Substitutions in a minibinder against an HxlR family regulator

The starting design was an 81-residue helical minibinder, modelled with its second and third helices against a mostly helical face of an HxlR family transcriptional regulator from Terriglobus roseus.

Target: MPVDRKRFSSCPIERTLAVLSGRWKAVVVLNLFSGSKRYSDLLRHATGVTERVLTQVLRELEEDGVVQKTDGFWRLTELGFNLIAAMNGLLAWGVQHANALPER

Starting binder: SSEDEDEELARVLRKLIKKYSKNPEGLGAPFAQALLNAVEAGDRITLRLGLRSLARNYAEMKEDFEEYAGIPIEEAIRRAQ

Binder helix 2 lay against the target's Phe33, Phe81, Ile84, Asn88 and Leu91, while helix 3 ran past target Arg75, Glu78, Phe81 and Asn82. All structures and binding changes here were computed, and none was measured. Each variant was made from the best design so far and compared with it.

The first variant put phenylalanine in place of Ala34, which touched target Phe33, and tyrosine in place of Ser53, which hydrogen-bonded to target Phe81 and Asn82. Together they decreased predicted affinity. No reliable pose emerged; either ring may have crowded its site.

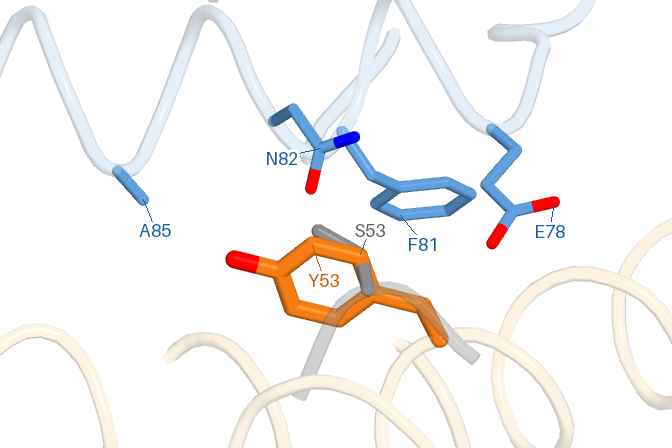
Tyrosine in place of Ser53 near target Phe81 and Asn82, with the old side chain gray, the new one orange and the target blue. Each close-up shows one of several predicted models, with close polar atoms joined by dashes; the discussion ignores those that don't recur across predictions.

Next came isoleucine in place of Glu25 and lysine in place of Arg56, residues that only grazed target Ala92 and Asn82, respectively. This binder was predicted to stick about as well as the start. Its pose was uncertain, so the tie said little, and neither substitution was kept.

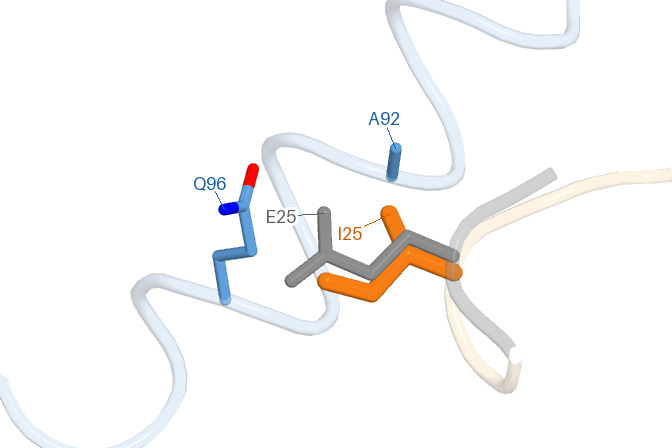
Isoleucine in place of Glu25, near target Ala92 and Gln96.

Glutamine in place of Asp43 was paired with aspartate in place of Arg52. Asp43 had a hydrogen bond to target Ser36 and a salt bridge to target Arg75, while Arg52 lay against target Glu78. Predicted binding worsened. There was no dependable pose, but losing the salt bridge or putting an acid beside Glu78 could each have hurt.

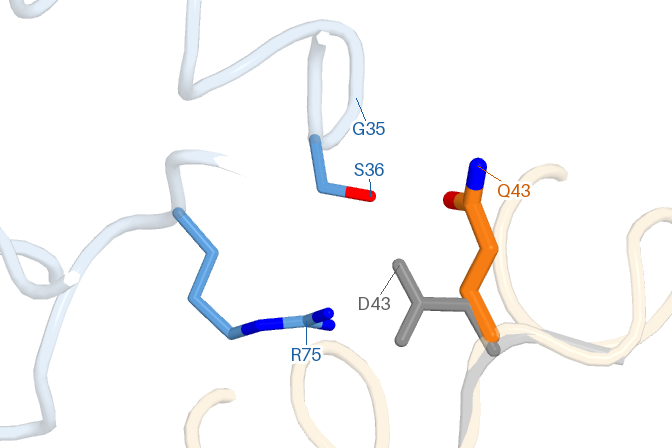
Glutamine in place of Asp43, overlaid on the earlier pose near target Ser36 and Arg75.

Valine went in place of Gly50, which just brushed target Phe81. Versus the start, it was predicted to bind worse. Its placement was unresolved, though a branched side chain may not have fitted there.

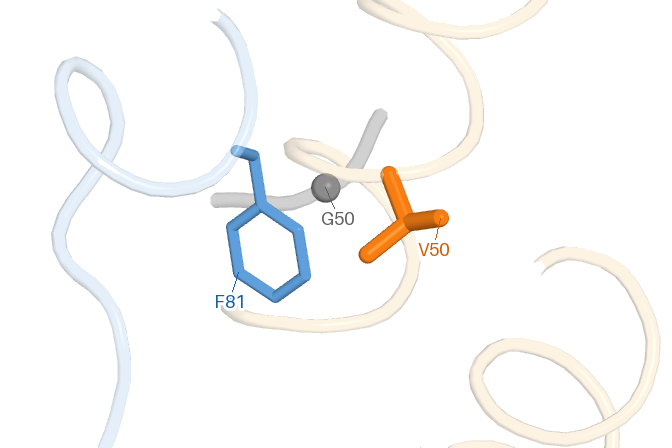
Valine in place of Gly50, near target Phe81.

Isoleucine in place of Phe31 removed a ring that touched target Phe33 and Phe81. The substitution lowered predicted affinity. The model found no convincing pose; perhaps a flat ring suited those aromatic neighbours better.

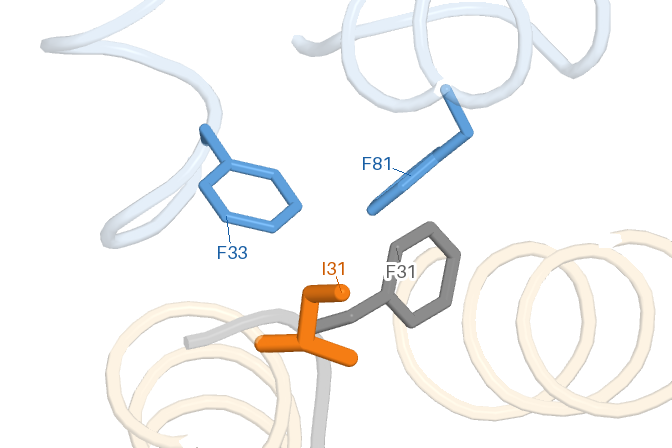
Isoleucine in place of Phe31, near target Phe33 and Phe81.

Leucine was tried in place of Arg52, the neighbour of target Glu78. This binder was expected to stick less well than the start. The pose was again uncertain, but losing a positive charge beside an acid was a plausible cause.

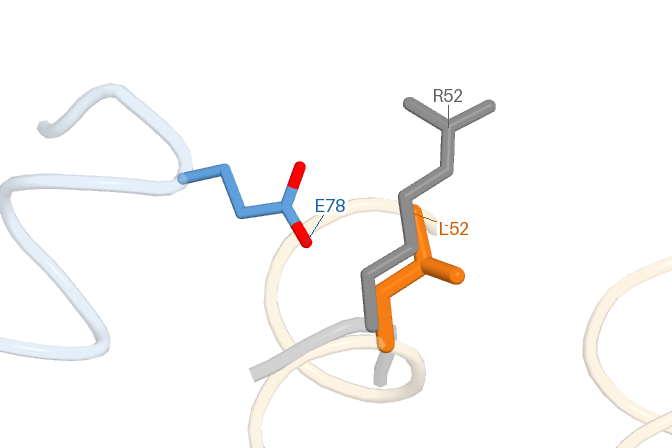
Leucine in place of Arg52, near target Glu78.

Phenylalanine went in place of Leu27, which rested on target Ile84, Asn88 and Leu91 and made a backbone hydrogen bond to Asn88. Predicted binding improved, making this the best design so far. The ring met the same three residues and probably filled that largely hydrophobic patch more fully, although the hydrogen bond was not seen.

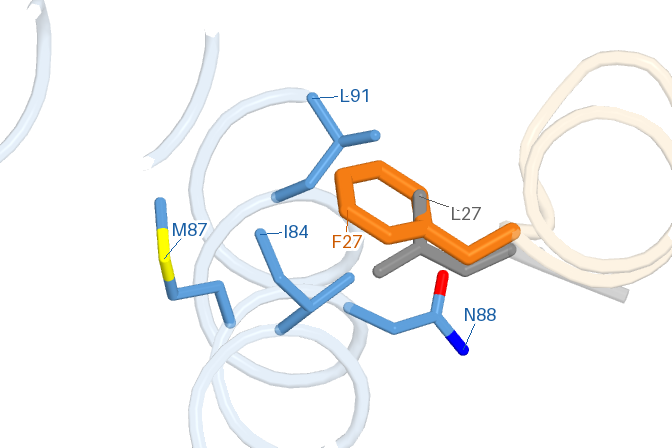
Phenylalanine in place of Leu27, among target Ile84, Met87, Asn88 and Leu91.

Tyrosine was then put in place of Leu49, which lay on target Thr77, Glu78 and Phe81. Versus the Phe27 design, it was predicted to bind far better, and it was carried forward. Tyr49 kept those contacts and reached target Gln68, touching it and forming a hydrogen bond, while binder Ile45 picked up target Thr70. A long ring with a polar tip apparently suited this partly polar surface.

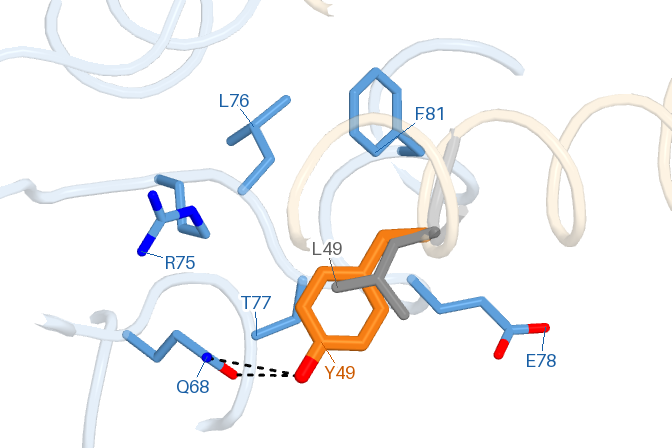
Tyrosine in place of Leu49, with target Gln68, Thr77, Glu78 and Phe81.

Alanine in place of Glu7 altered a helix 1 position with no persistent target contact. It left predicted affinity about the same and was not kept. The alanine also stayed clear of the target.

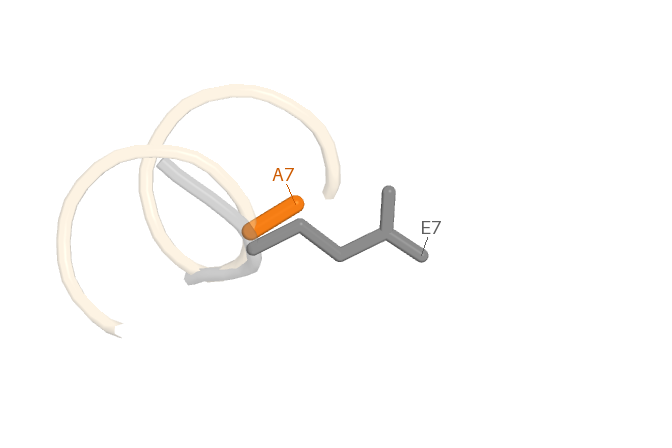
Alanine in place of Glu7, with no target residue close enough to draw.

Tyrosine went in place of Asn37, which hydrogen-bonded to the backbone of target Ser34. This binder was predicted to stick worse than the best design so far. The ring leaned on Ser34 without that bond, apparently a poor trade.

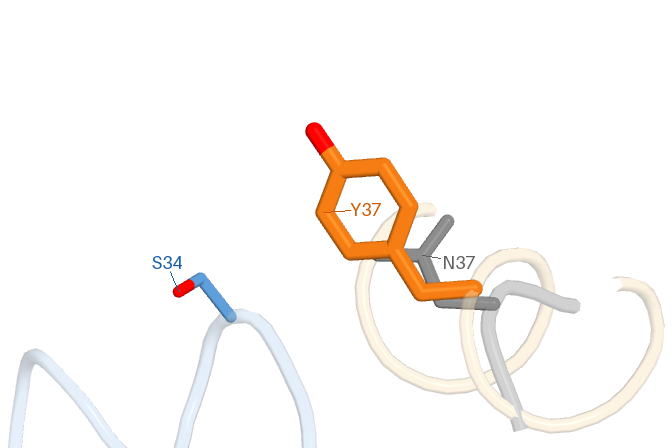
Tyrosine in place of Asn37, near target Ser34.

Another variant put phenylalanine in place of both Tyr49, the hydrogen-bond partner of target Gln68, and Arg52, beside target Glu78. Modelled binding worsened. Both rings still packed against the target, but the Gln68 bond was gone, and binder Phe27 and Ser53 lost some contacts. A new salt bridge from binder Arg56 to Glu78 evidently did not compensate. The cost could not be divided between the substitutions.

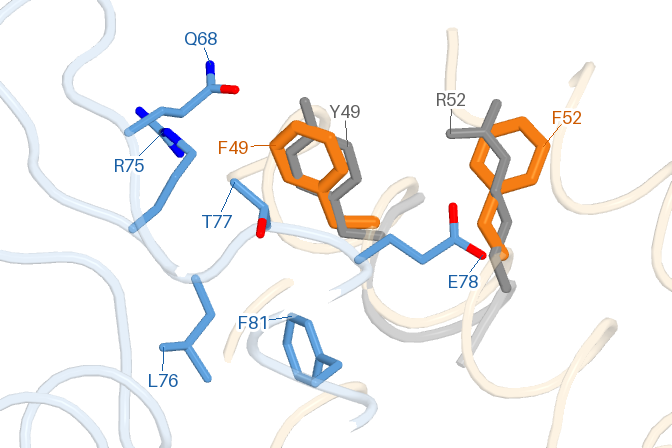
Phenylalanine in place of Tyr49 and Arg52, near target Gln68, Arg75, Glu78 and Phe81.

Methionine was tried alone in place of Arg52, against target Glu78. Versus the best design so far, it was predicted to bind worse. It kept that contact, and binder Arg56 again formed a salt bridge to Glu78, suggesting that packing alone was not enough at position 52.

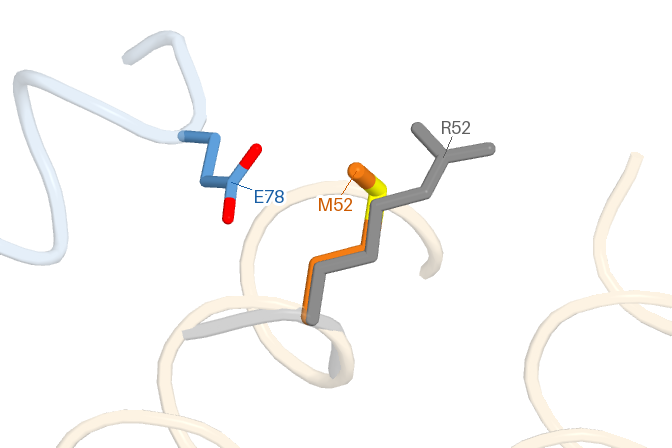
Methionine in place of Arg52, near target Glu78.

Alanine in place of Ile45 shortened a side chain touching target Thr70 and Arg75. The substitution decreased predicted affinity. Alanine reached only Arg75, so the lost packing on Thr70 probably mattered.

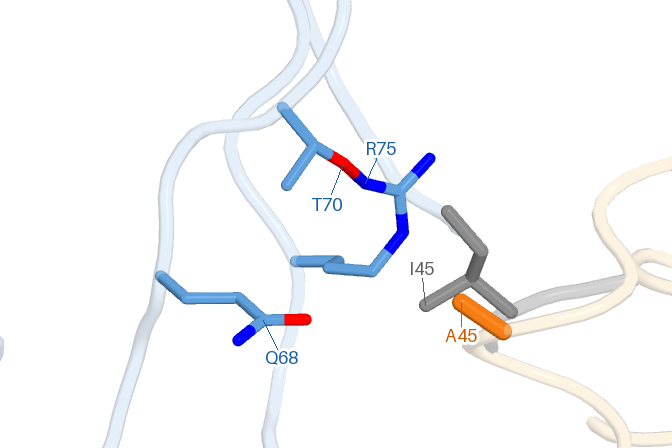
Alanine in place of Ile45, near target Gln68, Thr70 and Arg75.

Threonine in place of Gly26, which had no lasting target contact, came with histidine in place of Phe31, the ring against target Phe33 and Phe81. This binder was predicted to stick better and became the best design so far. His31 kept both aromatic partners, while Thr26 only skimmed target Asn88 and Leu91. Binder Glu25 gained packing on target Ala92 and a hydrogen bond to target Gln96, and binder Phe27 reached target Met87. The loop may have settled closer, but neither substitution could be credited alone.

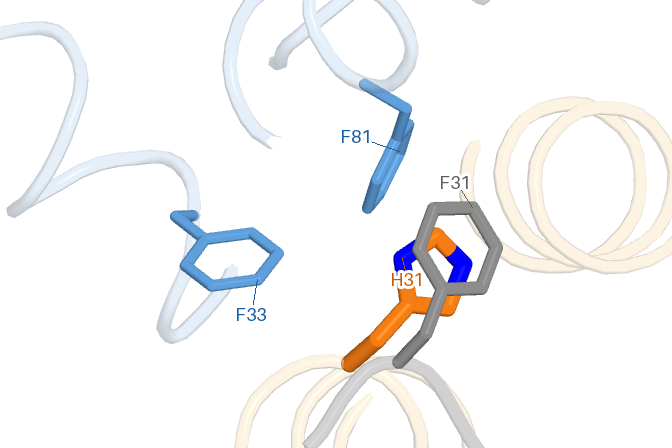
Histidine in place of Phe31, near target Phe33 and Phe81.

Threonine went in place of Tyr58, which lay on target Ala85 and hydrogen-bonded to target Asn88. Predicted binding worsened. Threonine made no consistent contact, presumably being too short to reach.

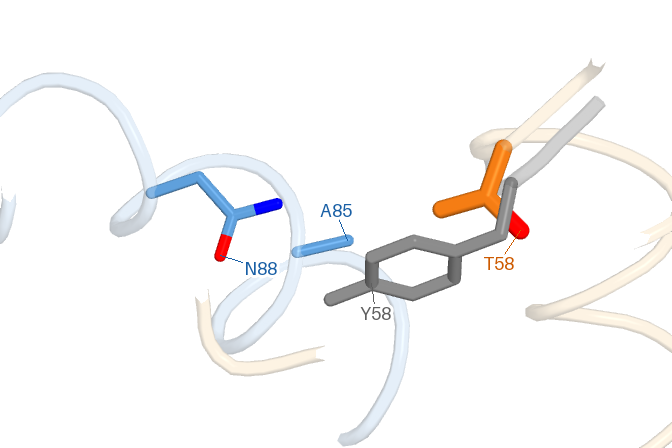
Threonine in place of Tyr58, near target Ala85 and Asn88.

Tryptophan in place of Glu25 was combined with threonine in place of Tyr49. Glu25 had touched target Ala92, Val95 and Gln96, and Tyr49 had spanned target Gln68, Thr77, Glu78 and Phe81. Versus the best design so far, the pair was predicted to bind far worse. Trp25 kept its packing but lost the hydrogen bond to Gln96. Thr49 touched only Glu78, and binder Ile45 left target Thr70. The greater contact loss pointed toward position 49, without isolating it.

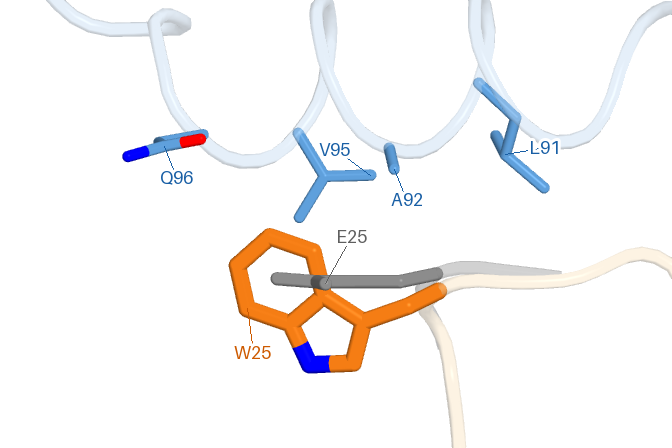
Tryptophan in place of Glu25, near target Leu91, Ala92, Val95 and Gln96.

Phenylalanine in place of Asp43 removed the partner of target Ser36 and Arg75. It sharply decreased predicted affinity. No trustworthy pose remained, probably because a nonpolar ring could supply neither the hydrogen bond nor the salt bridge.

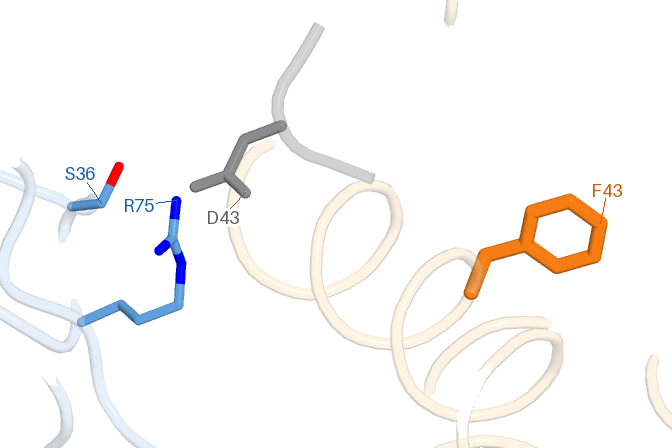
Phenylalanine in place of Asp43, overlaid on the earlier pose near target Ser36 and Arg75.

Lysine went in place of Arg52, next to target Glu78. This binder was expected to stick about as well as the best design so far, and arginine stayed. Lysine kept the contact. Since leucine and methionine had both fared worse, positive charge seemed to be what counted, even without a modelled salt bridge from this position.

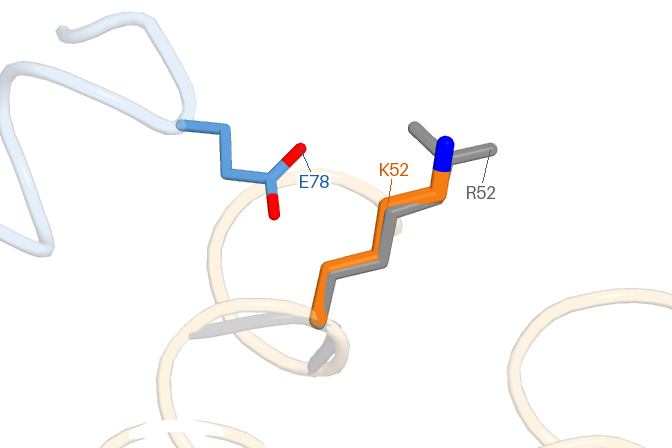
Lysine in place of Arg52, near target Glu78.

Tyrosine was put in place of His31, which sat against target Phe33 and Phe81. Predicted binding worsened. Tyrosine kept both partners, and binder Ser53 gained a hydrogen bond to the Phe81 backbone, so the contacts did not explain the decline.

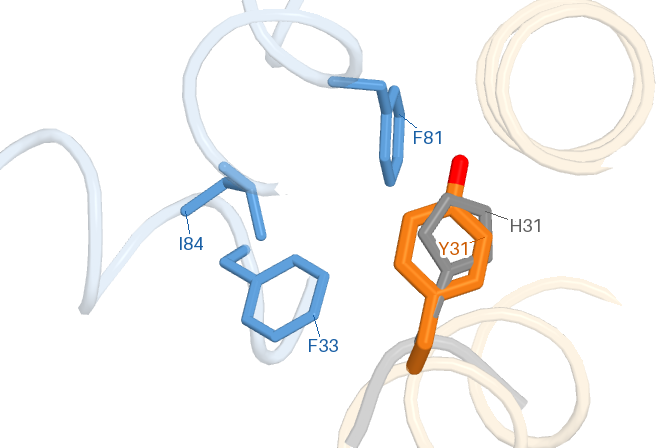
Tyrosine in place of His31, near target Phe33, Phe81 and Ile84.

The best design overall carried Thr26, Phe27, His31 and Tyr49. It had a confidently modelled interface and was predicted to bind far better than the start.

Final binder: SSEDEDEELARVLRKLIKKYSKNPETFGAPHAQALLNAVEAGDRITLRYGLRSLARNYAEMKEDFEEYAGIPIEEAIRRAQ

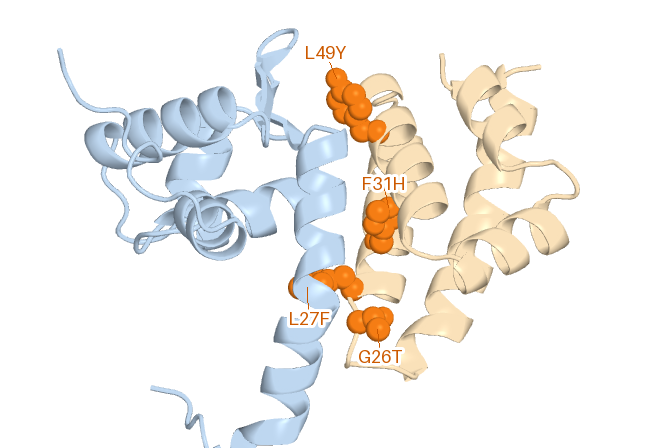
The final complex, with the target pale blue, the binder pale orange and the substituted side chains as orange spheres.

For this target, the predictions favored two aromatic anchors: phenylalanine at binder position 27 on the patch around target Ile84, Met87 and Leu91, and tyrosine at 49 reaching from target Phe81 to Gln68. Position 31, against target Phe33 and Phe81, did best with histidine, though that gain came together with Thr26. Around these, they favored aspartate at 43 for target Ser36 and Arg75, a positive side chain at 52 beside target Glu78, and asparagine at 37 for the target Ser34 backbone. Ile45 and Tyr58 appeared to need their reach.

The predictions argued against replacing those polar partners with hydrophobic side chains, shortening the packing residues, putting valine at 50, or using isoleucine or tyrosine at 31. Large rings at 34 and 53 also fared poorly, although they were only tested together.